# Mutations in a minibinder against a Eubacteriales NUDIX protein

The binder covered a surface of a NUDIX domain-containing protein from Eubacteriales that comprised a highly charged helix, the acidic loop preceding it and the edge of a neighbouring strand. All structures were predicted, and each binding outcome was computed from the modelled interface rather than measured.

Target sequence: MKTDTVVRFYKTVDPSLLKYAVIVARSGGKWVLCRHRDRHTWEVPGGHREPGEEITQAARRELYEETGAARFALSPVCVYGVSGSVNHGAENFGMLFFAEIEDFGPLPPFEIAETALRDEFPAPDCLTYPDIQPQLFRRVLRQIKEG

Starting binder, 94 residues: MKVLGIDLYPRGKRFYVIVILAGSEDDLKPNPGTISFVFPAEDEEELVKYFEKLVEFAKKEGYEVKVLYVEKAAKKVLKKLEKKYPELIKEILK

Here is the predicted structure of the unmutated complex.
Amino acid sequence: MKTDTVVRFYKTVDPSLLKYAVIVARSGGKWVLCRHRDRHTWEVPGGHREPGEEITQAARRELYEETGAARFALSPVCVYGVSGSVNHGAENFGMLFFAEIEDFGPLPPFEIAETALRDEFPAPDCLTYPDIQPQLFRRVLRQIKEG
Amino acid sequence: MKVLGIDLYPRGKRFYVIVILAGSEDDLKPNPGTISFVFPAEDEEELVKYFEKLVEFAKKEGYEVKVLYVEKAAKKVLKKLEKKYPELIKEILK
Repeated sequence: MKTDTVVRFYKTVDPSLLKYAVIVARSGGKWVLCRHRDRHTWEVPGGHREPGEEITQAARRELYEETGAARFALSPVCVYGVSGSVNHGAENFGMLFFAEIEDFGPLPPFEIAETALRDEFPAPDCLTYPDIQPQLFRRVLRQIKEG
Repeated sequence: MKVLGIDLYPRGKRFYVIVILAGSEDDLKPNPGTISFVFPAEDEEELVKYFEKLVEFAKKEGYEVKVLYVEKAAKKVLKKLEKKYPELIKEILK
């Protein structure tokens, strides 16, 4: 499973295919990570698009819900697709964003037990999705260096 | 024309009021320079209060108000403002 996970990056896809938004977020030069209350690992903020929601709306909502971000700038980076042998090669698509967070409010009382600000992005053995999230992080780093 | 975009999400008895300040209507689309704010409302009364404050701020500062996303429970609460903001609420309730 983990050894056959493939991440690909795209400029665009049909917006109806975008199932989730994922946000690599930074505040005060530190990376913003979240931990689900049922897990010991860290992940980037993100989640599924709701009915009637555009993908950017989902990104803003998920960023707030999972970090408490109360003031921020949000930038699209690219579409990404994830596939593996478990789903017989079928590819699921999400939208990758970068966010600069200026202020936080209280963390909403949902699935996330805590957020953390880290000087460095976590090592793969600390990540919930070690085969995916480092690739997303590196893709965002490339964009903020070029932009 | 500057735009103040609003997304409204009910979450149990609470609401999220997500505000997008954009330099133009085109800047409401994914845009690296657009600033977002979130105002959590603890109940319907606070949602109404925040919404009124946002509309009045937009008038004062020269923003056009656009409600971009609104779920049914939030639409229901905003009906209370129909007499005060008839054109805006009519658009929201479409």

Each mutant was built on and compared with the best design so far, called the template. Mutations came in pairs, so their separate effects could only be inferred.

## The binder's sheet and the target's strand edge

The mutant I20Y/I35F had lower predicted affinity than the starting design. Binder Tyr20 rested on target Arg60 as isoleucine had, while Phe35 reached beyond target Ala73 to Arg71, Phe72 and Glu102. Binder Tyr9 lost its hydrogen bond to the backbone of target Gln57, but the contacts did not clearly explain the decline.

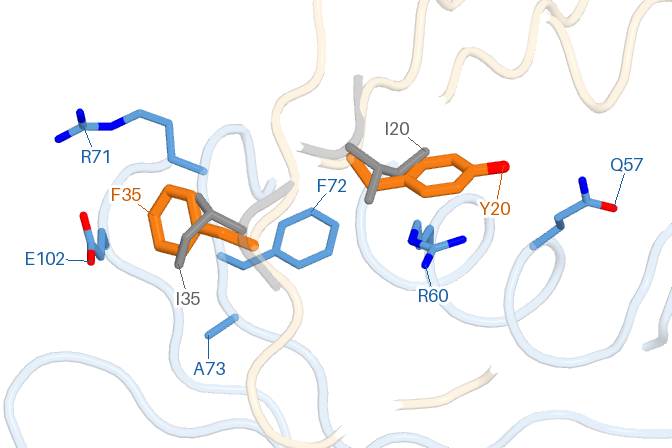
I35F and I20Y near target Arg60, Arg71, Phe72 and Ala73, with old side chains gray, new ones orange and target residues blue. Each close-up shows one of several predicted models, with close polar atoms joined by dashes; the description keeps to bonds found in a majority of the models.

L28I with V38I was expected to reduce affinity greatly. On the binder's third strand, Ile38 kept valine's contact with target Tyr64 and backbone pairing with Ala70, adding packing against Ala70 and Phe72. Binder residue 28, previously grazing target Arg60, hydrogen-bonded to it through the backbone. Binder Asp7 lost its hydrogen bond to target Gln57, so the local gains may have disturbed the fit elsewhere.

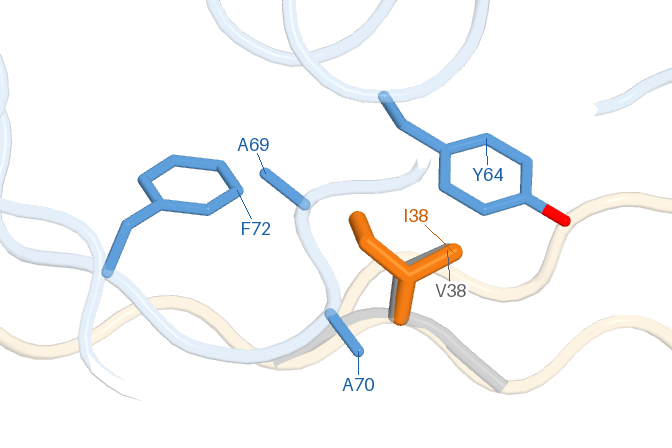
V38I beside target Tyr64, Ala70 and Phe72.

## The charged helix and acidic loop

For Y9R with I35V, predicted affinity was far lower. Tyr9, on the binder's first strand, had lain against target Glu53 and Arg61, hydrogen-bonding to Glu53 and the Gln57 backbone. Arginine offered only a salt bridge to Glu53, probably a poor exchange for the ring's packing. The smaller binder Val35 also lost contact with target Ala73.

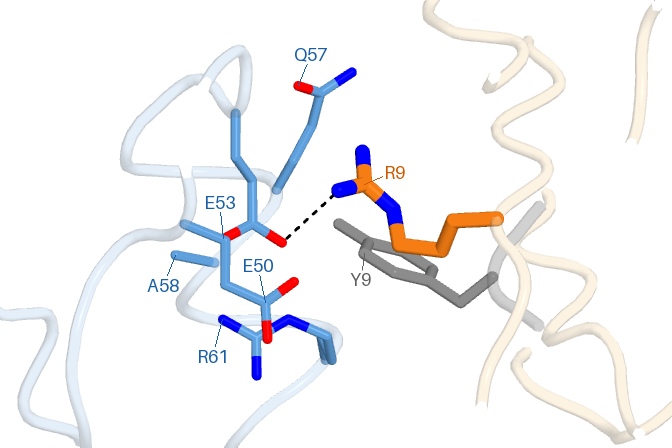
Y9R among target Glu53, Gln57 and Arg61.

Y9H with R11E also gave much lower predicted affinity. Binder Arg11 had formed salt bridges with target Glu50 and Glu65, which a glutamate would tend to repel. The mutant could not be placed reliably, leaving its contacts unknown.

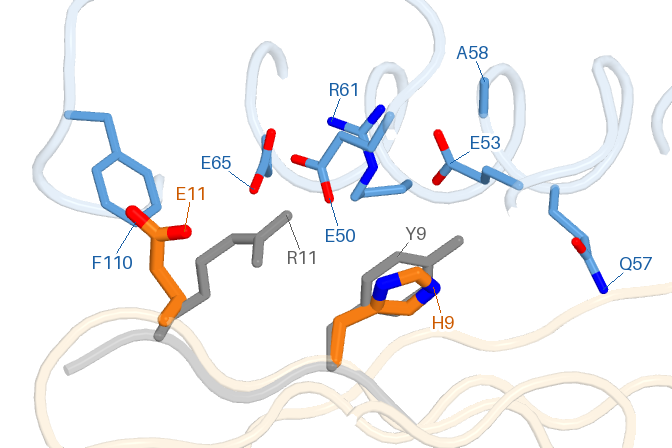
Y9H and R11E laid onto the template's pose, near target Glu50, Glu53, Arg61 and Glu65.

Combining Y9E and R14M was expected to reduce affinity sharply. Binder Glu9 gained a salt bridge to target Arg61 but put negative charge beside Glu53, tyrosine's former hydrogen-bond partner, and binder Arg11 lost its bridge to target Glu50. Repulsion may have outweighed the new pairing. Binder position 14 merely traded a glancing contact with target Pro109 for one with Phe110.

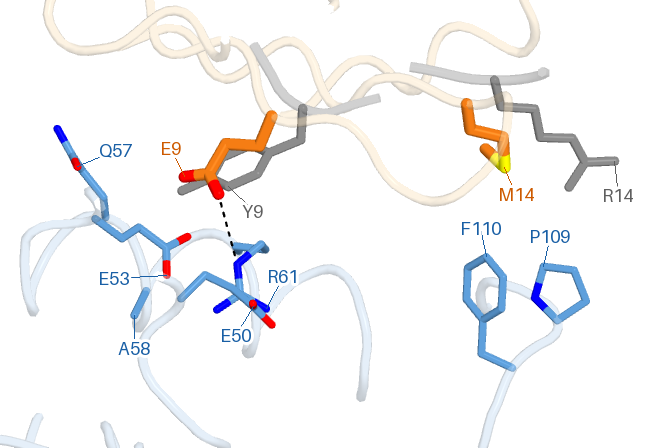
Y9E and R14M with target Glu53, Arg61, Pro109 and Phe110.

Predicted affinity was lower for I18H with E71D. Ile18, on the binder's second strand, had packed against target Arg60 and Arg61, whose aliphatic stems can suit a nonpolar neighbour; histidine reached only Arg61. Shortening binder Glu71 withdrew a negative charge from target Glu50 but supplied no lasting contact in return.

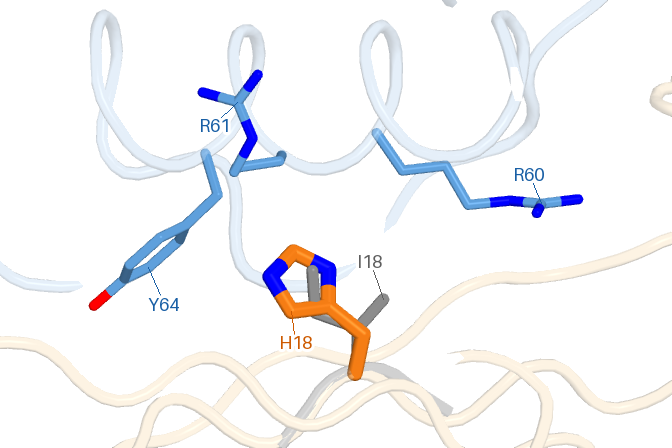
I18H facing target Arg60, Arg61 and Tyr64.

Predicted affinity was higher for D26E with E71Q. In a binder loop, neutral Gln71 hydrogen-bonded to target Glu50, replacing the close approach of two acids, and binder Tyr16 gained a hydrogen bond to target Glu65. Binder position 26 made no stable contact before or after, so E71Q was the likelier cause, although it was not tested alone. This mutant became the template.

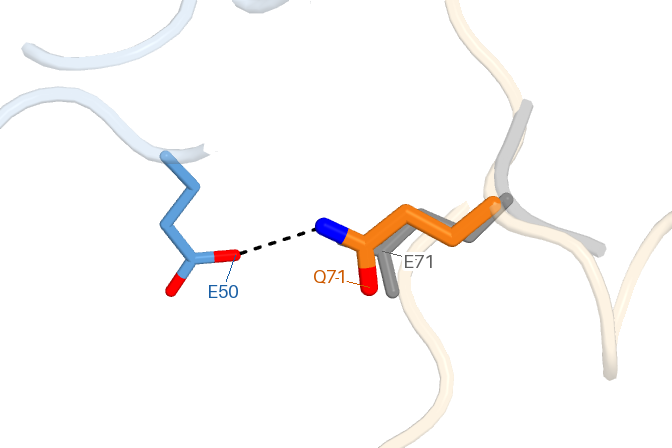
E71Q beside target Glu50.

R14Q with Y69D was expected to reduce affinity greatly relative to the new template. Binder Tyr69 had lain across target Gly52, Glu53 and Gln57 and hydrogen-bonded to the Pro51 backbone. Aspartate, short and negative near an acidic loop, made only a backbone hydrogen bond to Gln57. Binder Gln14 also gave up the packing that arginine made on target Pro109 in this template.

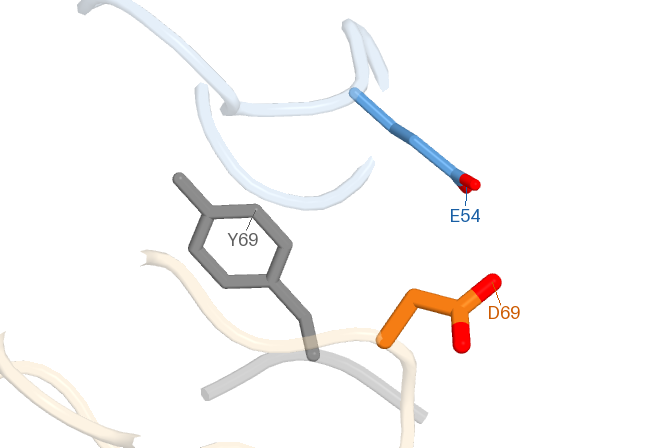
Y69D with target Glu54, the template binder laid onto the mutant's pose.

The L28V/Y69R mutant likewise had far lower predicted affinity. Binder Val28 preserved the template's backbone hydrogen bond to target Arg60. Binder Arg69 formed a salt bridge with target Glu53 but lost Pro51 and Gly52, while binder Tyr9 lost its hold on Glu53. Complementary charge apparently could not replace tyrosine's fit against the loop.

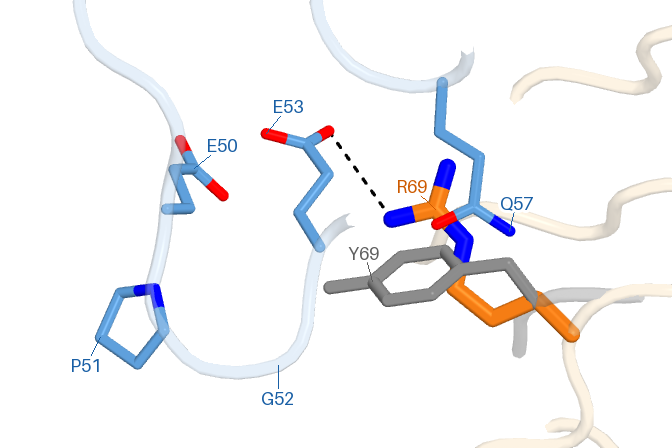
Y69R near target Pro51, Gly52, Glu53 and Gln57.

## The helix and its flanking surfaces

With R11E and R14W, predicted affinity fell steeply. Binder Glu11 still touched target Phe110, but the salt bridges to Glu50 and Glu65 gave way to a like charge beside Glu65, a plausible cause. Binder Trp14 did not keep arginine's contact with target Pro109, and binder Asp7 disengaged from target Gln57.

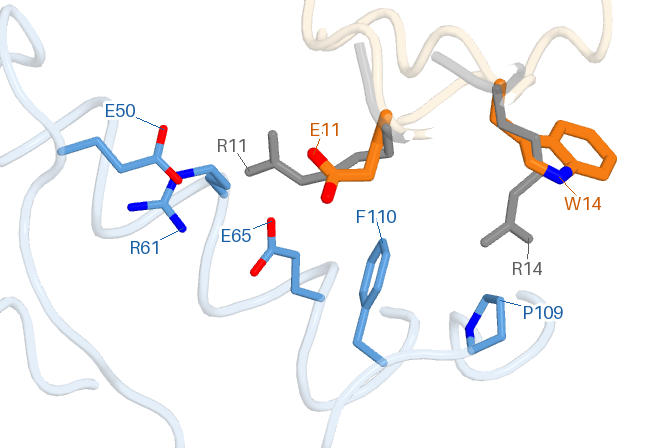
R11E and R14W with target Glu50, Glu65, Pro109 and Phe110.

I18K paired with F37Y was expected to reduce affinity severely. In the template, binder Ile18 lay against target Arg60 and Arg61, and binder Phe37 against target Arg71. Lysine may have been repelled by the helix arginines, but no dependable binding geometry emerged to show this.

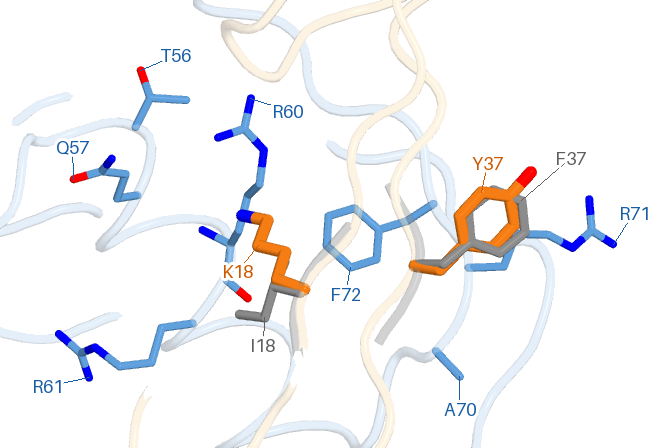
I18K and F37Y laid onto the template's pose, near target Arg60, Arg61 and Arg71.

Y9W with R14Y yielded much lower predicted affinity. The mutations replaced binder side chains that had contacted target Glu53, Arg61 and Pro109. Tryptophan is bulkier than tyrosine and lacks its hydroxyl, which may have mattered, although the mutant's placement was too uncertain to assign contacts.

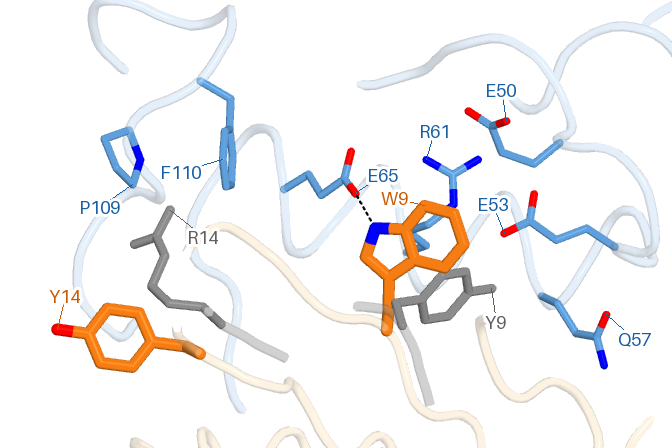
Y9W and R14Y with target Glu53, Arg61 and Pro109.

R14Q with S36A was expected to reduce affinity. Binder Ala36 retained packing and backbone pairing with target Phe72 but lacked the hydroxyl that had hydrogen-bonded to Arg60. Binder Gln14 again left target Pro109, and binder Pro30 and Asn31 lost their contacts with target Leu74. Any of these losses could have contributed.

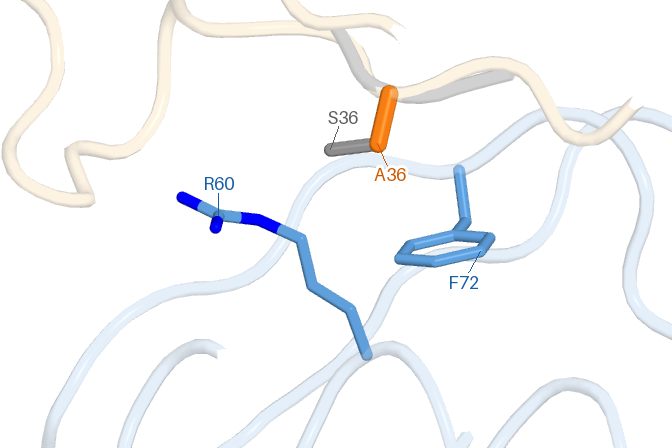
S36A beside target Arg60 and Phe72.

Predicted affinity was far lower with Y9H and R11L. Binder His9 kept contact with target Arg61 but not Glu53, while binder Leu11 touched target Phe110 without arginine's salt bridges. Binder Asp7 also parted from target Gln57. Packing alone seemed insufficient on this polar patch.

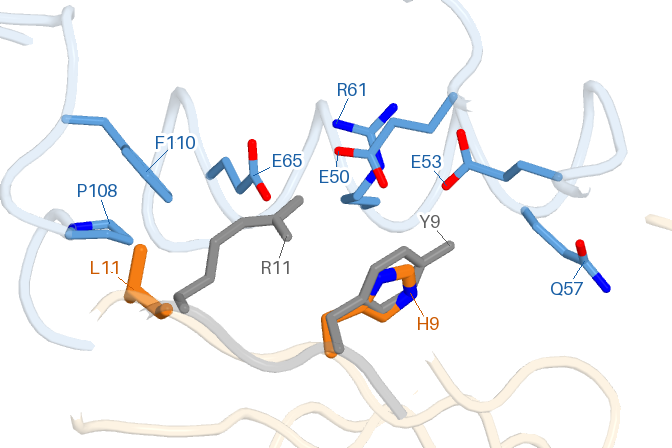
Y9H and R11L among target Glu50, Glu53, Arg61, Glu65 and Phe110.

Y16Q with I35Q was expected to enhance affinity. On the binder's second strand, Gln16 kept tyrosine's packing on target Tyr64 and Glu65 and its hydrogen bond to Glu65, but no longer reached Phe110. Binder Ile35 had rested on target Arg71 in this template, whereas glutamine only brushed Arg71, Phe72 and Glu102. Polar amides may suit these charged surroundings, but the contacts did not account for the gain. Both mutations were kept.

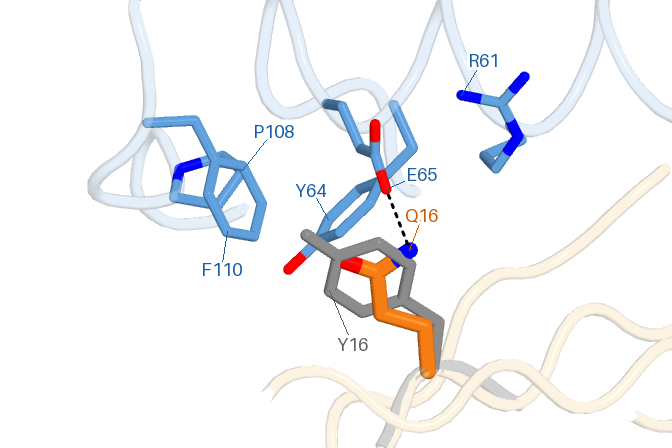
Y16Q near target Tyr64, Glu65 and Phe110.

## The interface as a whole

The best design carried Y16Q, D26E, I35Q and E71Q. Its interface was modelled with confidence, and its predicted affinity was far higher than that of the starting binder.

Final sequence: MKVLGIDLYPRGKRFQVIVILAGSEEDLKPNPGTQSFVFPAEDEEELVKYFEKLVEFAKKEGYEVKVLYVQKAAKKVLKKLEKKYPELIKEILK

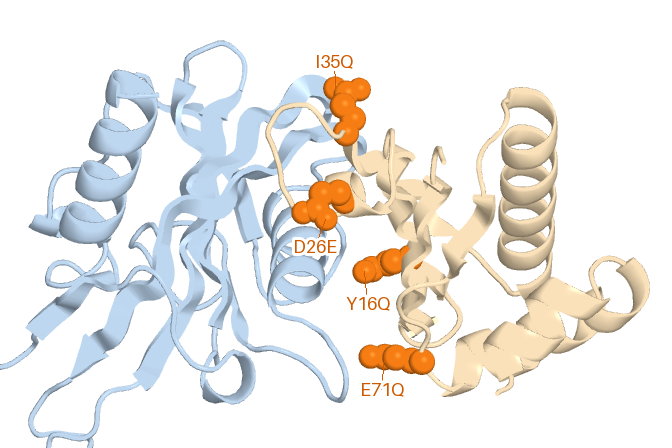
The final complex, with the target pale blue, the binder pale orange and side chains that differ from the start as orange spheres.

Around the target's acidic loop and helix, the predictions favored tyrosines at binder positions 9 and 69, each combining packing with hydrogen bonding, and an arginine at 11 to bridge target Glu50 and Glu65. They also favored neutral hydrogen-bonding side chains at binder positions 71 and 16, facing those same acids, with binder Asp7 engaging target Gln57.

Beside target Arg60 and Arg61, the preferred designs kept nonpolar isoleucines at binder positions 18 and 20. Binder Ser36 and Val38 paired with the target's strand edge, the serine also bonding to Arg60, while binder position 35 accepted glutamine. With the caveat that mutations were paired, the predictions argued against charged residues at binder positions 9, 18 and 69, other rings at 9, removal of Arg11 and added hydrophobic bulk along the third strand.